Student: The target is a NifU-family SUF system FeS assembly protein from Spirochaetales: MSDTFENLYEEIIRDHYKNPRYKKPLDNLPYVQNPSCGDKVRVAIIVGADGRITEAAFDGTGCSISMSSADVLAELLQGKTPQEAKAMVELFLAVLRGEKDVAELDTLGDAIAFQGVARLPVRLKCAALSWRAALEQLEKLM

The starting minibinder has 70 residues: PSILEELARLFALYYIDPESEADFVREANRDLREIVREGMISPDEAAEFRGSLREYWAEKRRREAAEAAQ

Here is the predicted structure of the unmutated complex.
């Protein structure tokens, strides 16, 4: 039997995959994708007059990990400044690369559910894809 | 925790909504081949996991059925 935290993480991922809140058509943006797999994602980030993100959204196709990760990312970025968002994205990617402790994900909302992915490389590309796409968008805004 | 325990958890976690047992087995076998290629487990350990994939699928379906009944 999985312990209580593993059951919670599975439920978080399932909810974001099956009931995404921030997925919508983004037909005016190019996809970011891994060259050797079918996962693809695109991320839109819109900053309002107060300098805070008023909309973060994604669309795409892929495995449950890539799609749930994109929804978690979009949820996290709502209301953030681009500077705060970039720091959060860089932290998540650094954790996945093994450069930071998985405990650092405690500051990133539902992204904590992906800490198990950080320990095995087979799904890292899936979890990281939307965060890399967001980093590209954030760098254009800054 | 052993690498085999980590794999069992990840299989339960990752394969949330395959359309069929065949899709689940196909995705799991793809990942097992990569894990063996990376040297994380032996081919014999991978074969043991392949022999257990139907049980992992059945456990996943039982969890989903129990949750839906709540």
């Amino acid at each position: 039997m999985s312990d209580t935290f593993e059951n919670l993480y599975e439920e978080i991922i399932r909810d974001h995959y099956k009931n995404p809140r921030y997925k919508k058509p983004l037909d005016n943006l190019p996809y970011v994708q891994n060259p050797s797999c079918g996962d693809k994602v695109r991320v839109a980030i819109i900053v309002g007059a107060d300098g805070r993100i008023t909309e973060a959204a994604f669309d795409g196709t892929g495995c449950s990990i890539s799609m749930s990760s994109a929804d978690v990312l979009a949820e996290l970025l709502q209301g953030k400044t681009p500077q705060e968002a970039k720091a959060m994205v860089e932290l998540f990617l650094a954790v996945l690369r093994g450069e930071k402790d998985v405990a650092e994900l405690d500051t990133l909302g539902d992204a904590i559910a992906f800490q198990g992915v950080a320990r095995l490389p087979v799904r890292l590309k899936c979890a990281a894809l939307s965060w890399r796409a967001a980093l590209e968008q954030l760098e254009k805004l800054m | 925790p052993s690498i085999l325990e980590e794999l069992a958890r990840l299989f339960a976690l990752y394969y949330i909504d395959p359309e069929s047992e065949a899709d689940f087995v196909r995705e799991a076998n793809r990942d097992l081949r990569e894990i063996v290629r990376e040297g994380m487990i032996s081919p014999d350990e991978a074969a043991e996991f392949r022999g257990s994939l139907r049980e992992y699928w059945a456990e996943k379906r039982r969890r989903e059925a129990a949750e839906a009944a709540q």

How does it sit?

Tutor: It finds no reliable placement. All structures here are computed, and each outcome comes from comparing predicted interfaces, not from measurement.

Student: What does I16R do in the binder's loop?

Tutor: It is predicted to be damaging. Neither version docks convincingly, so contacts cannot explain why.

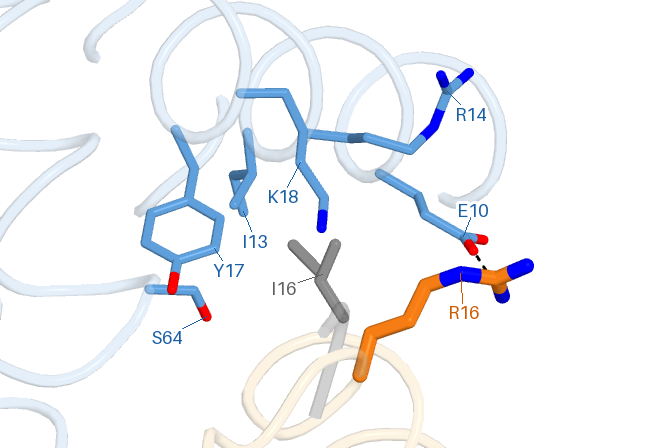
I16R near target E10, R14 and S64, with the old side chain gray, the new orange and target residues blue. These views use one predicted model apiece and draw its polar contacts as dashes; a bond that most other predictions lack is treated as absent in the text.

Student: And Y14W in helix 1, with D17Q in the loop?

Tutor: The pair is predicted to be damaging. There is still no settled pose to interpret, and the start remains the running best.

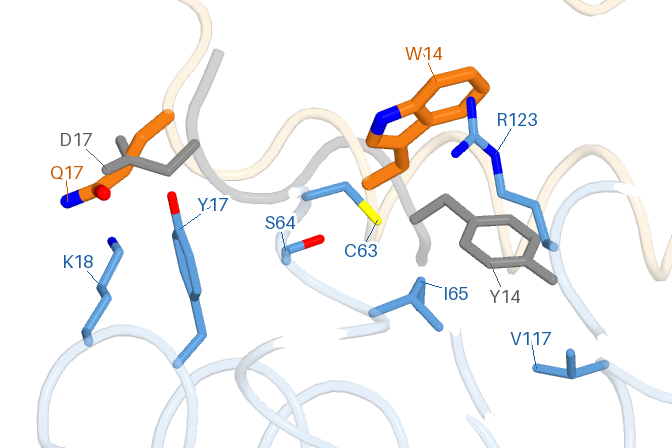
Y14W and D17Q near target S64, I65 and R123.

Student: What about E38R in helix 2?

Tutor: That is predicted to be advantageous and becomes the running best. A pose emerges, with R38 against target P121. Arginine's long stem may suit the proline ring.

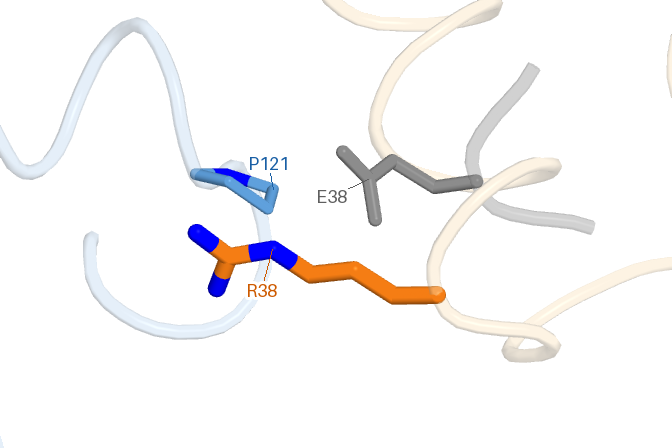
E38R beside target P121.

Student: Next are D31E and E67R. In helix 2, D31 touches target L120 and V122, hydrogen-bonding to the latter's backbone. E67, in helix 3, has no regular partner.

Tutor: Together they are predicted to be advantageous, and both stay. The longer E31 also bonds to target R123's backbone. R67 forms salt bridges with target E10 and E11, though near the positive R14, and binder M40 meets target P121. Either change could be responsible.

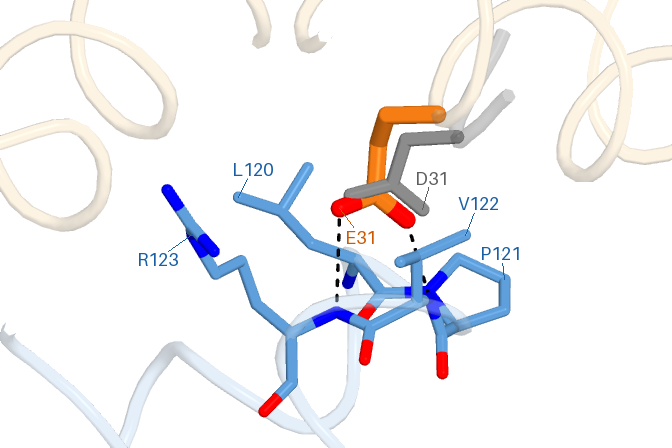
D31E near target L120, V122 and R123.

Student: What if E31I replaces that backbone-bonding glutamate?

Tutor: It is predicted to be severely damaging. The pose becomes uncertain, probably because isoleucine's side chain cannot accept those hydrogen bonds.

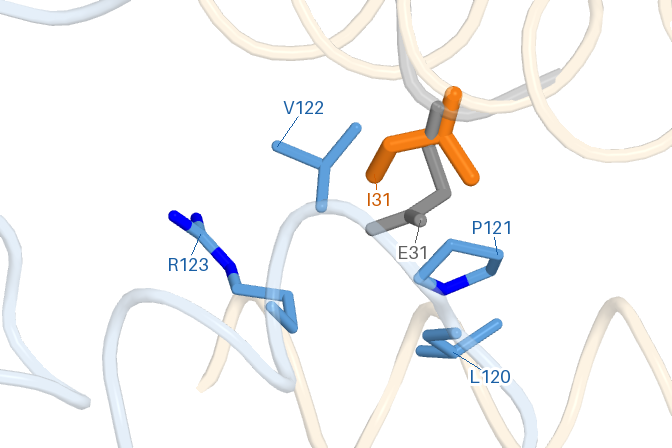
E31I, overlaid on the earlier pose, near target V122 and R123.

Student: F11, in helix 1, rests on target L120. How does F11M fare?

Tutor: It is predicted to be damaging here. M11 has no lasting contact, while binder Y15 and M40 lose target L120 and P121 respectively, suggesting looser packing.

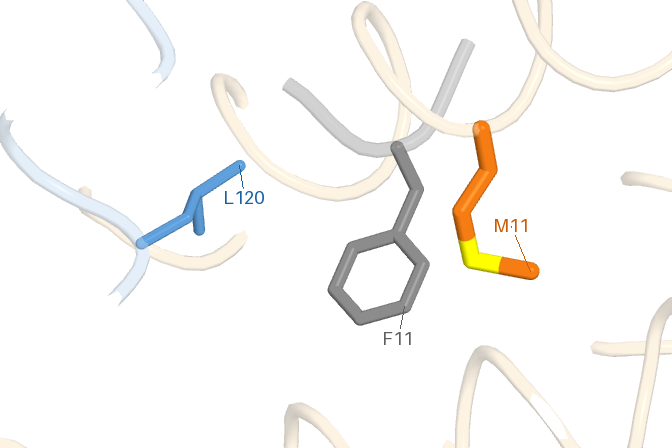
F11M beside target L120.

Student: And E31Y with R67K, changing the backbone-bonding residue and the partner of target E10 and E11?

Tutor: This mutant is predicted to be strongly damaging, with no dependable placement. Losing the glutamate's bonds would fit E31I, though R67K may contribute.

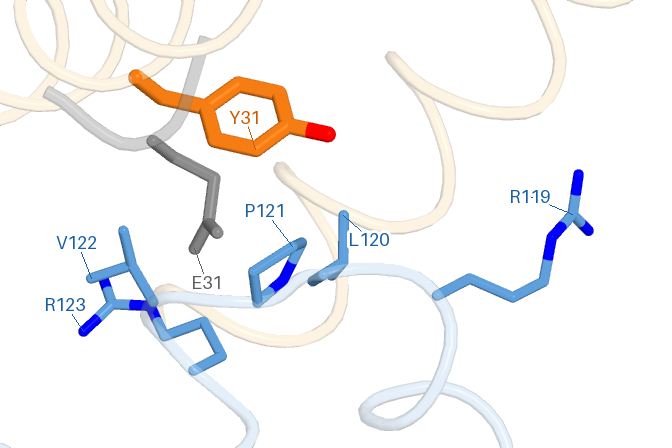
E31Y near target L120, V122 and R123.

Student: E34 touches target P121 and V122, while E64, in helix 3, pairs with target R14 near the like-charged E10. What about E34L with E64Q?

Tutor: They are predicted to be tolerated, roughly neutral, so the running best stands. L34 retains target P121, and Q64 loses touch. Removing both an attraction and a repulsion may balance out.

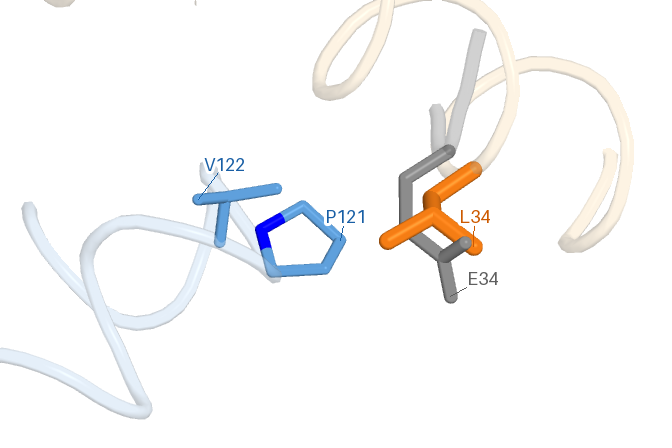
E34L beside target P121 and V122.

Student: How about L10M and L13F in helix 1? L10 lies against target G116, R119 and L120, and L13 against target Y9 and E10.

Tutor: The combination is predicted to be very damaging. M10 loses target R119, F13 trades target Y9 for E6, and binder Y14 loses its backbone bond to target R123. Leucine's shape may fit better at one or both sites.

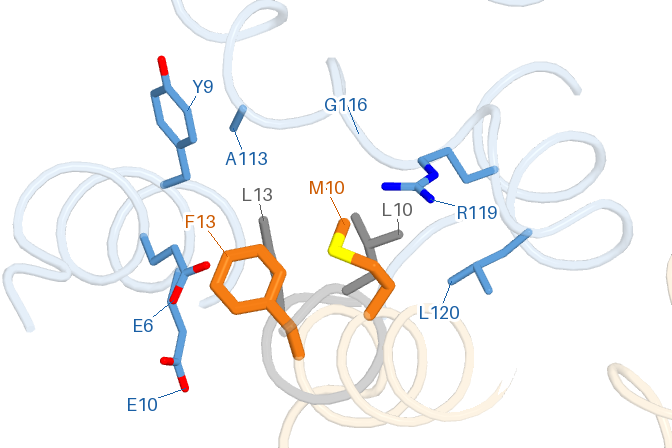
L10M and L13F near target Y9, E10, R119 and L120.

Student: I35, in helix 2, touches target P121. What does I35M do?

Tutor: It is predicted to be advantageous and is carried forward. M35 reaches target L120 as well as P121, plausibly because its longer, flexible chain covers more of this nonpolar patch.

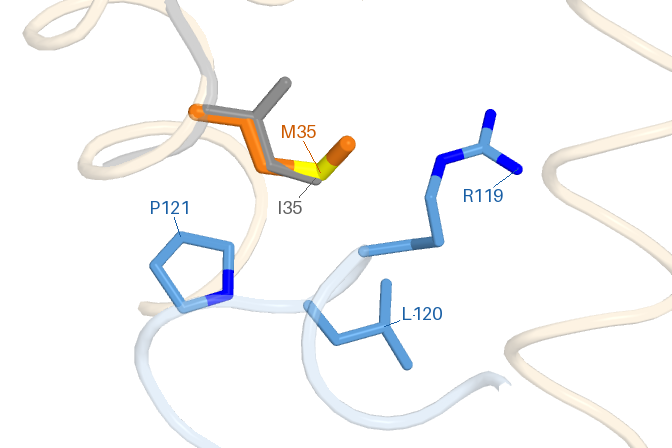
I35M near target L120 and P121.

Student: Now F11M, at the contact with target L120, comes with P18I, at a loop position without a stable partner.

Tutor: This pair is predicted to be advantageous and joins the running best. M11 keeps target L120, while I18 remains unengaged. Binder I16 shifts its packing from target I13 to R14 and S64, and binder D17 exchanges a salt bridge with target R14 for a bond to the backbone of target S64. Since F11M alone hurts earlier, removing proline may let the loop resettle, although M35 is now present too.

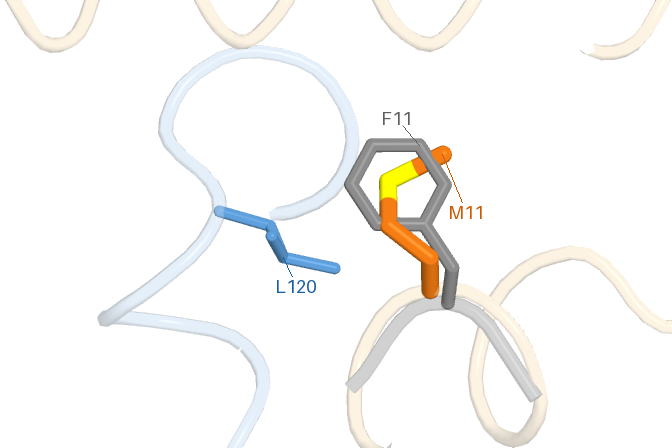
F11M next to target L120.

Student: What about Y15F and I16L? In the loop, Y15 touches target L120 and R123, and I16 target E10, R14 and S64.

Tutor: They are predicted to be tolerated, making little difference, and are not kept. F15 holds target R123, and L16 meets target I13 and S64. Similar side chains apparently suffice despite some lost contacts.

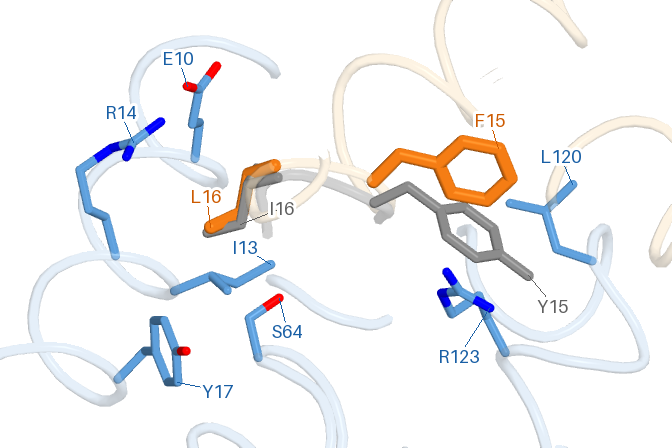
Y15F and I16L near target I13, S64, L120 and R123.

Student: And L10I with E31D, at the leucine on target G116, R119 and L120 and the backbone-bonding glutamate?

Tutor: This mutant is predicted to be damaging. I10 loses target G116, and D31 forms a salt bridge with target R123 but misses its backbone. Altered branching or shorter reach could explain it.

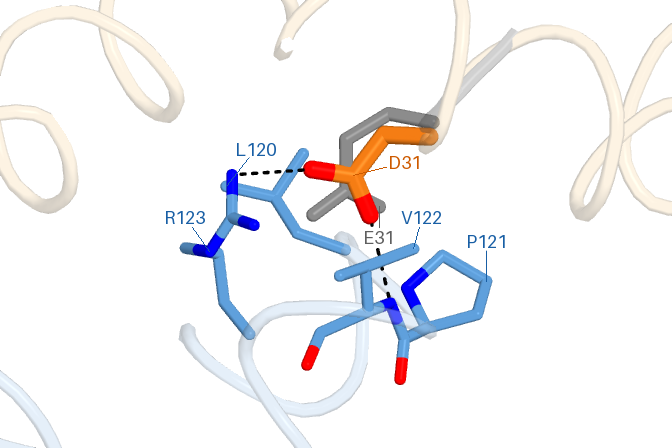
E31D near target V122 and R123.

Student: Suppose E31D comes with L13A. L13 now contacts target M1, Y9, E10 and I13.

Tutor: That is also predicted to be damaging. A13 only grazes target E10, and D31 again misses one backbone bond. Both losses may matter.

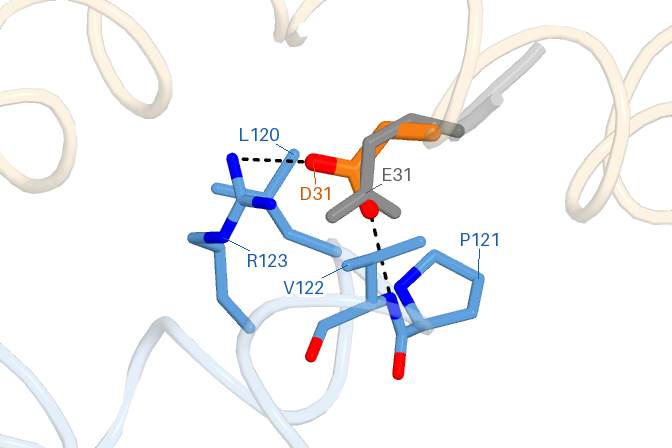
E31D beside target L120, V122 and R123.

Student: What about L13V and E31A at those same sites?

Tutor: They are predicted to be heavily damaging. V13 touches target E6, Y9 and E10, but A31 holds nothing consistently, and binder M11 leaves target L120. Removing the carboxylate altogether probably accounts for much of this.

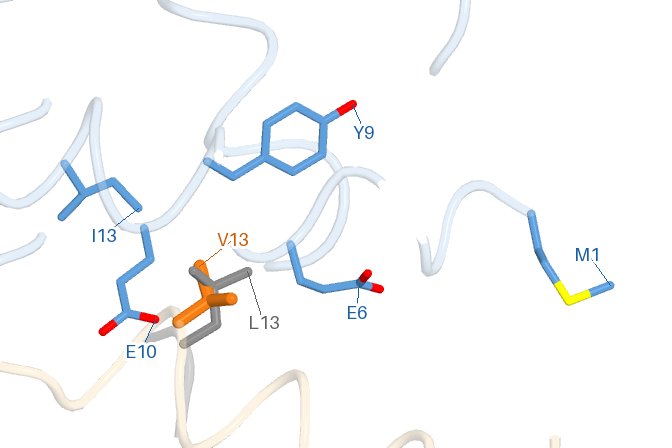
L13V near target E6, Y9 and E10.

Student: Y14 nestles among target I13, I65, F114, G116, V117 and L120, bonding to the backbones of A113 and G116. What happens with Y14L plus I16E, at the contact with target E10, R14 and S64?

Tutor: The pair is predicted to be severely damaging. L14 retains only target I65 and L120. E16 gains a salt bridge with target R14, seemingly too little to offset the missing ring and hydroxyl.

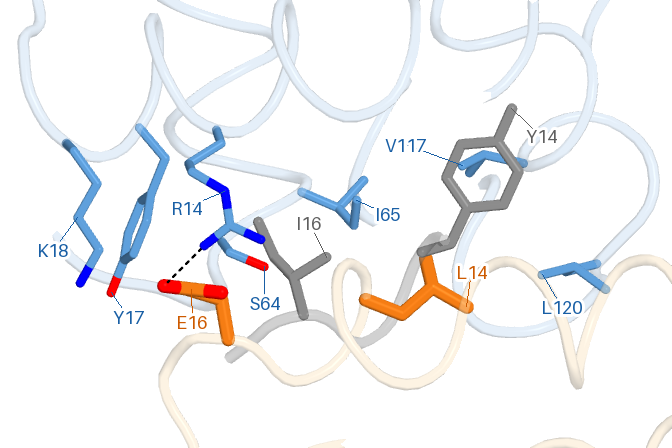
Y14L and I16E near target R14, Y17, I65 and L120.

Student: And Y14M in that pocket, with D17Q? D17 hydrogen-bonds to target S64 and pairs with target R123.

Tutor: This is predicted to be strongly damaging too. M14 touches target I65, L120 and R123 but lacks tyrosine's bonds to A113 and G116. Q17 keeps target S64 but loses the salt bridge. Either loss could be the cause.

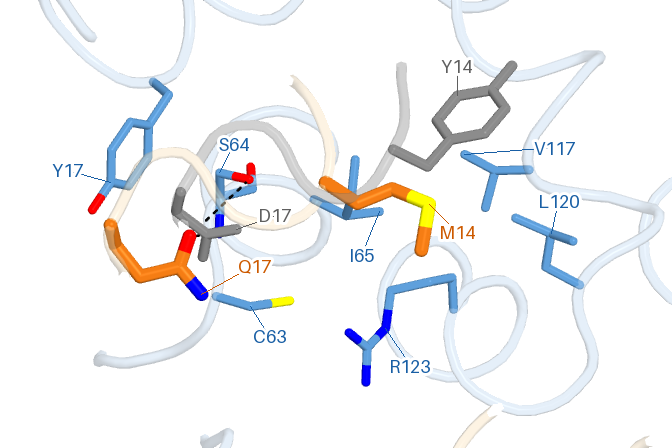
Y14M and D17Q near target S64, I65, L120 and R123.

Student: Which design is best overall?

Tutor: The one carrying F11M, P18I, D31E, I35M, E38R and E67R, whose confidently modelled interface is predicted to be far better than the start: PSILEELARLMALYYIDIESEADFVREANRELREMVRRGMISPDEAAEFRGSLREYWAEKRRREAARAAQ

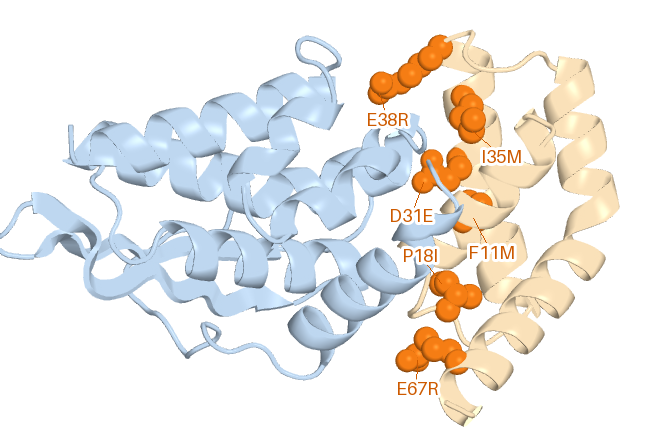
The final complex, with the target pale blue, the binder pale orange and side chains differing from the start as orange spheres.

Student: So what does this target want from a binder?

Tutor: The predictions favor tyrosine at binder position 14, filling a nonpolar pocket while bonding to backbone, and glutamate at 31, reaching the backbones of target V122 and R123. They favor leucines at 10 and 13, and long side chains, M35 and R38, against target P121. Binder D17 and R67 supply charges opposite to target R123 and E10, and M11 is favored only alongside I18 and M35.

They disfavor removing the carboxylate at 31, swapping tyrosine 14 for a plain hydrophobic residue, and resizing leucine 13, though the evidence at 13 and 14 comes entirely from paired changes.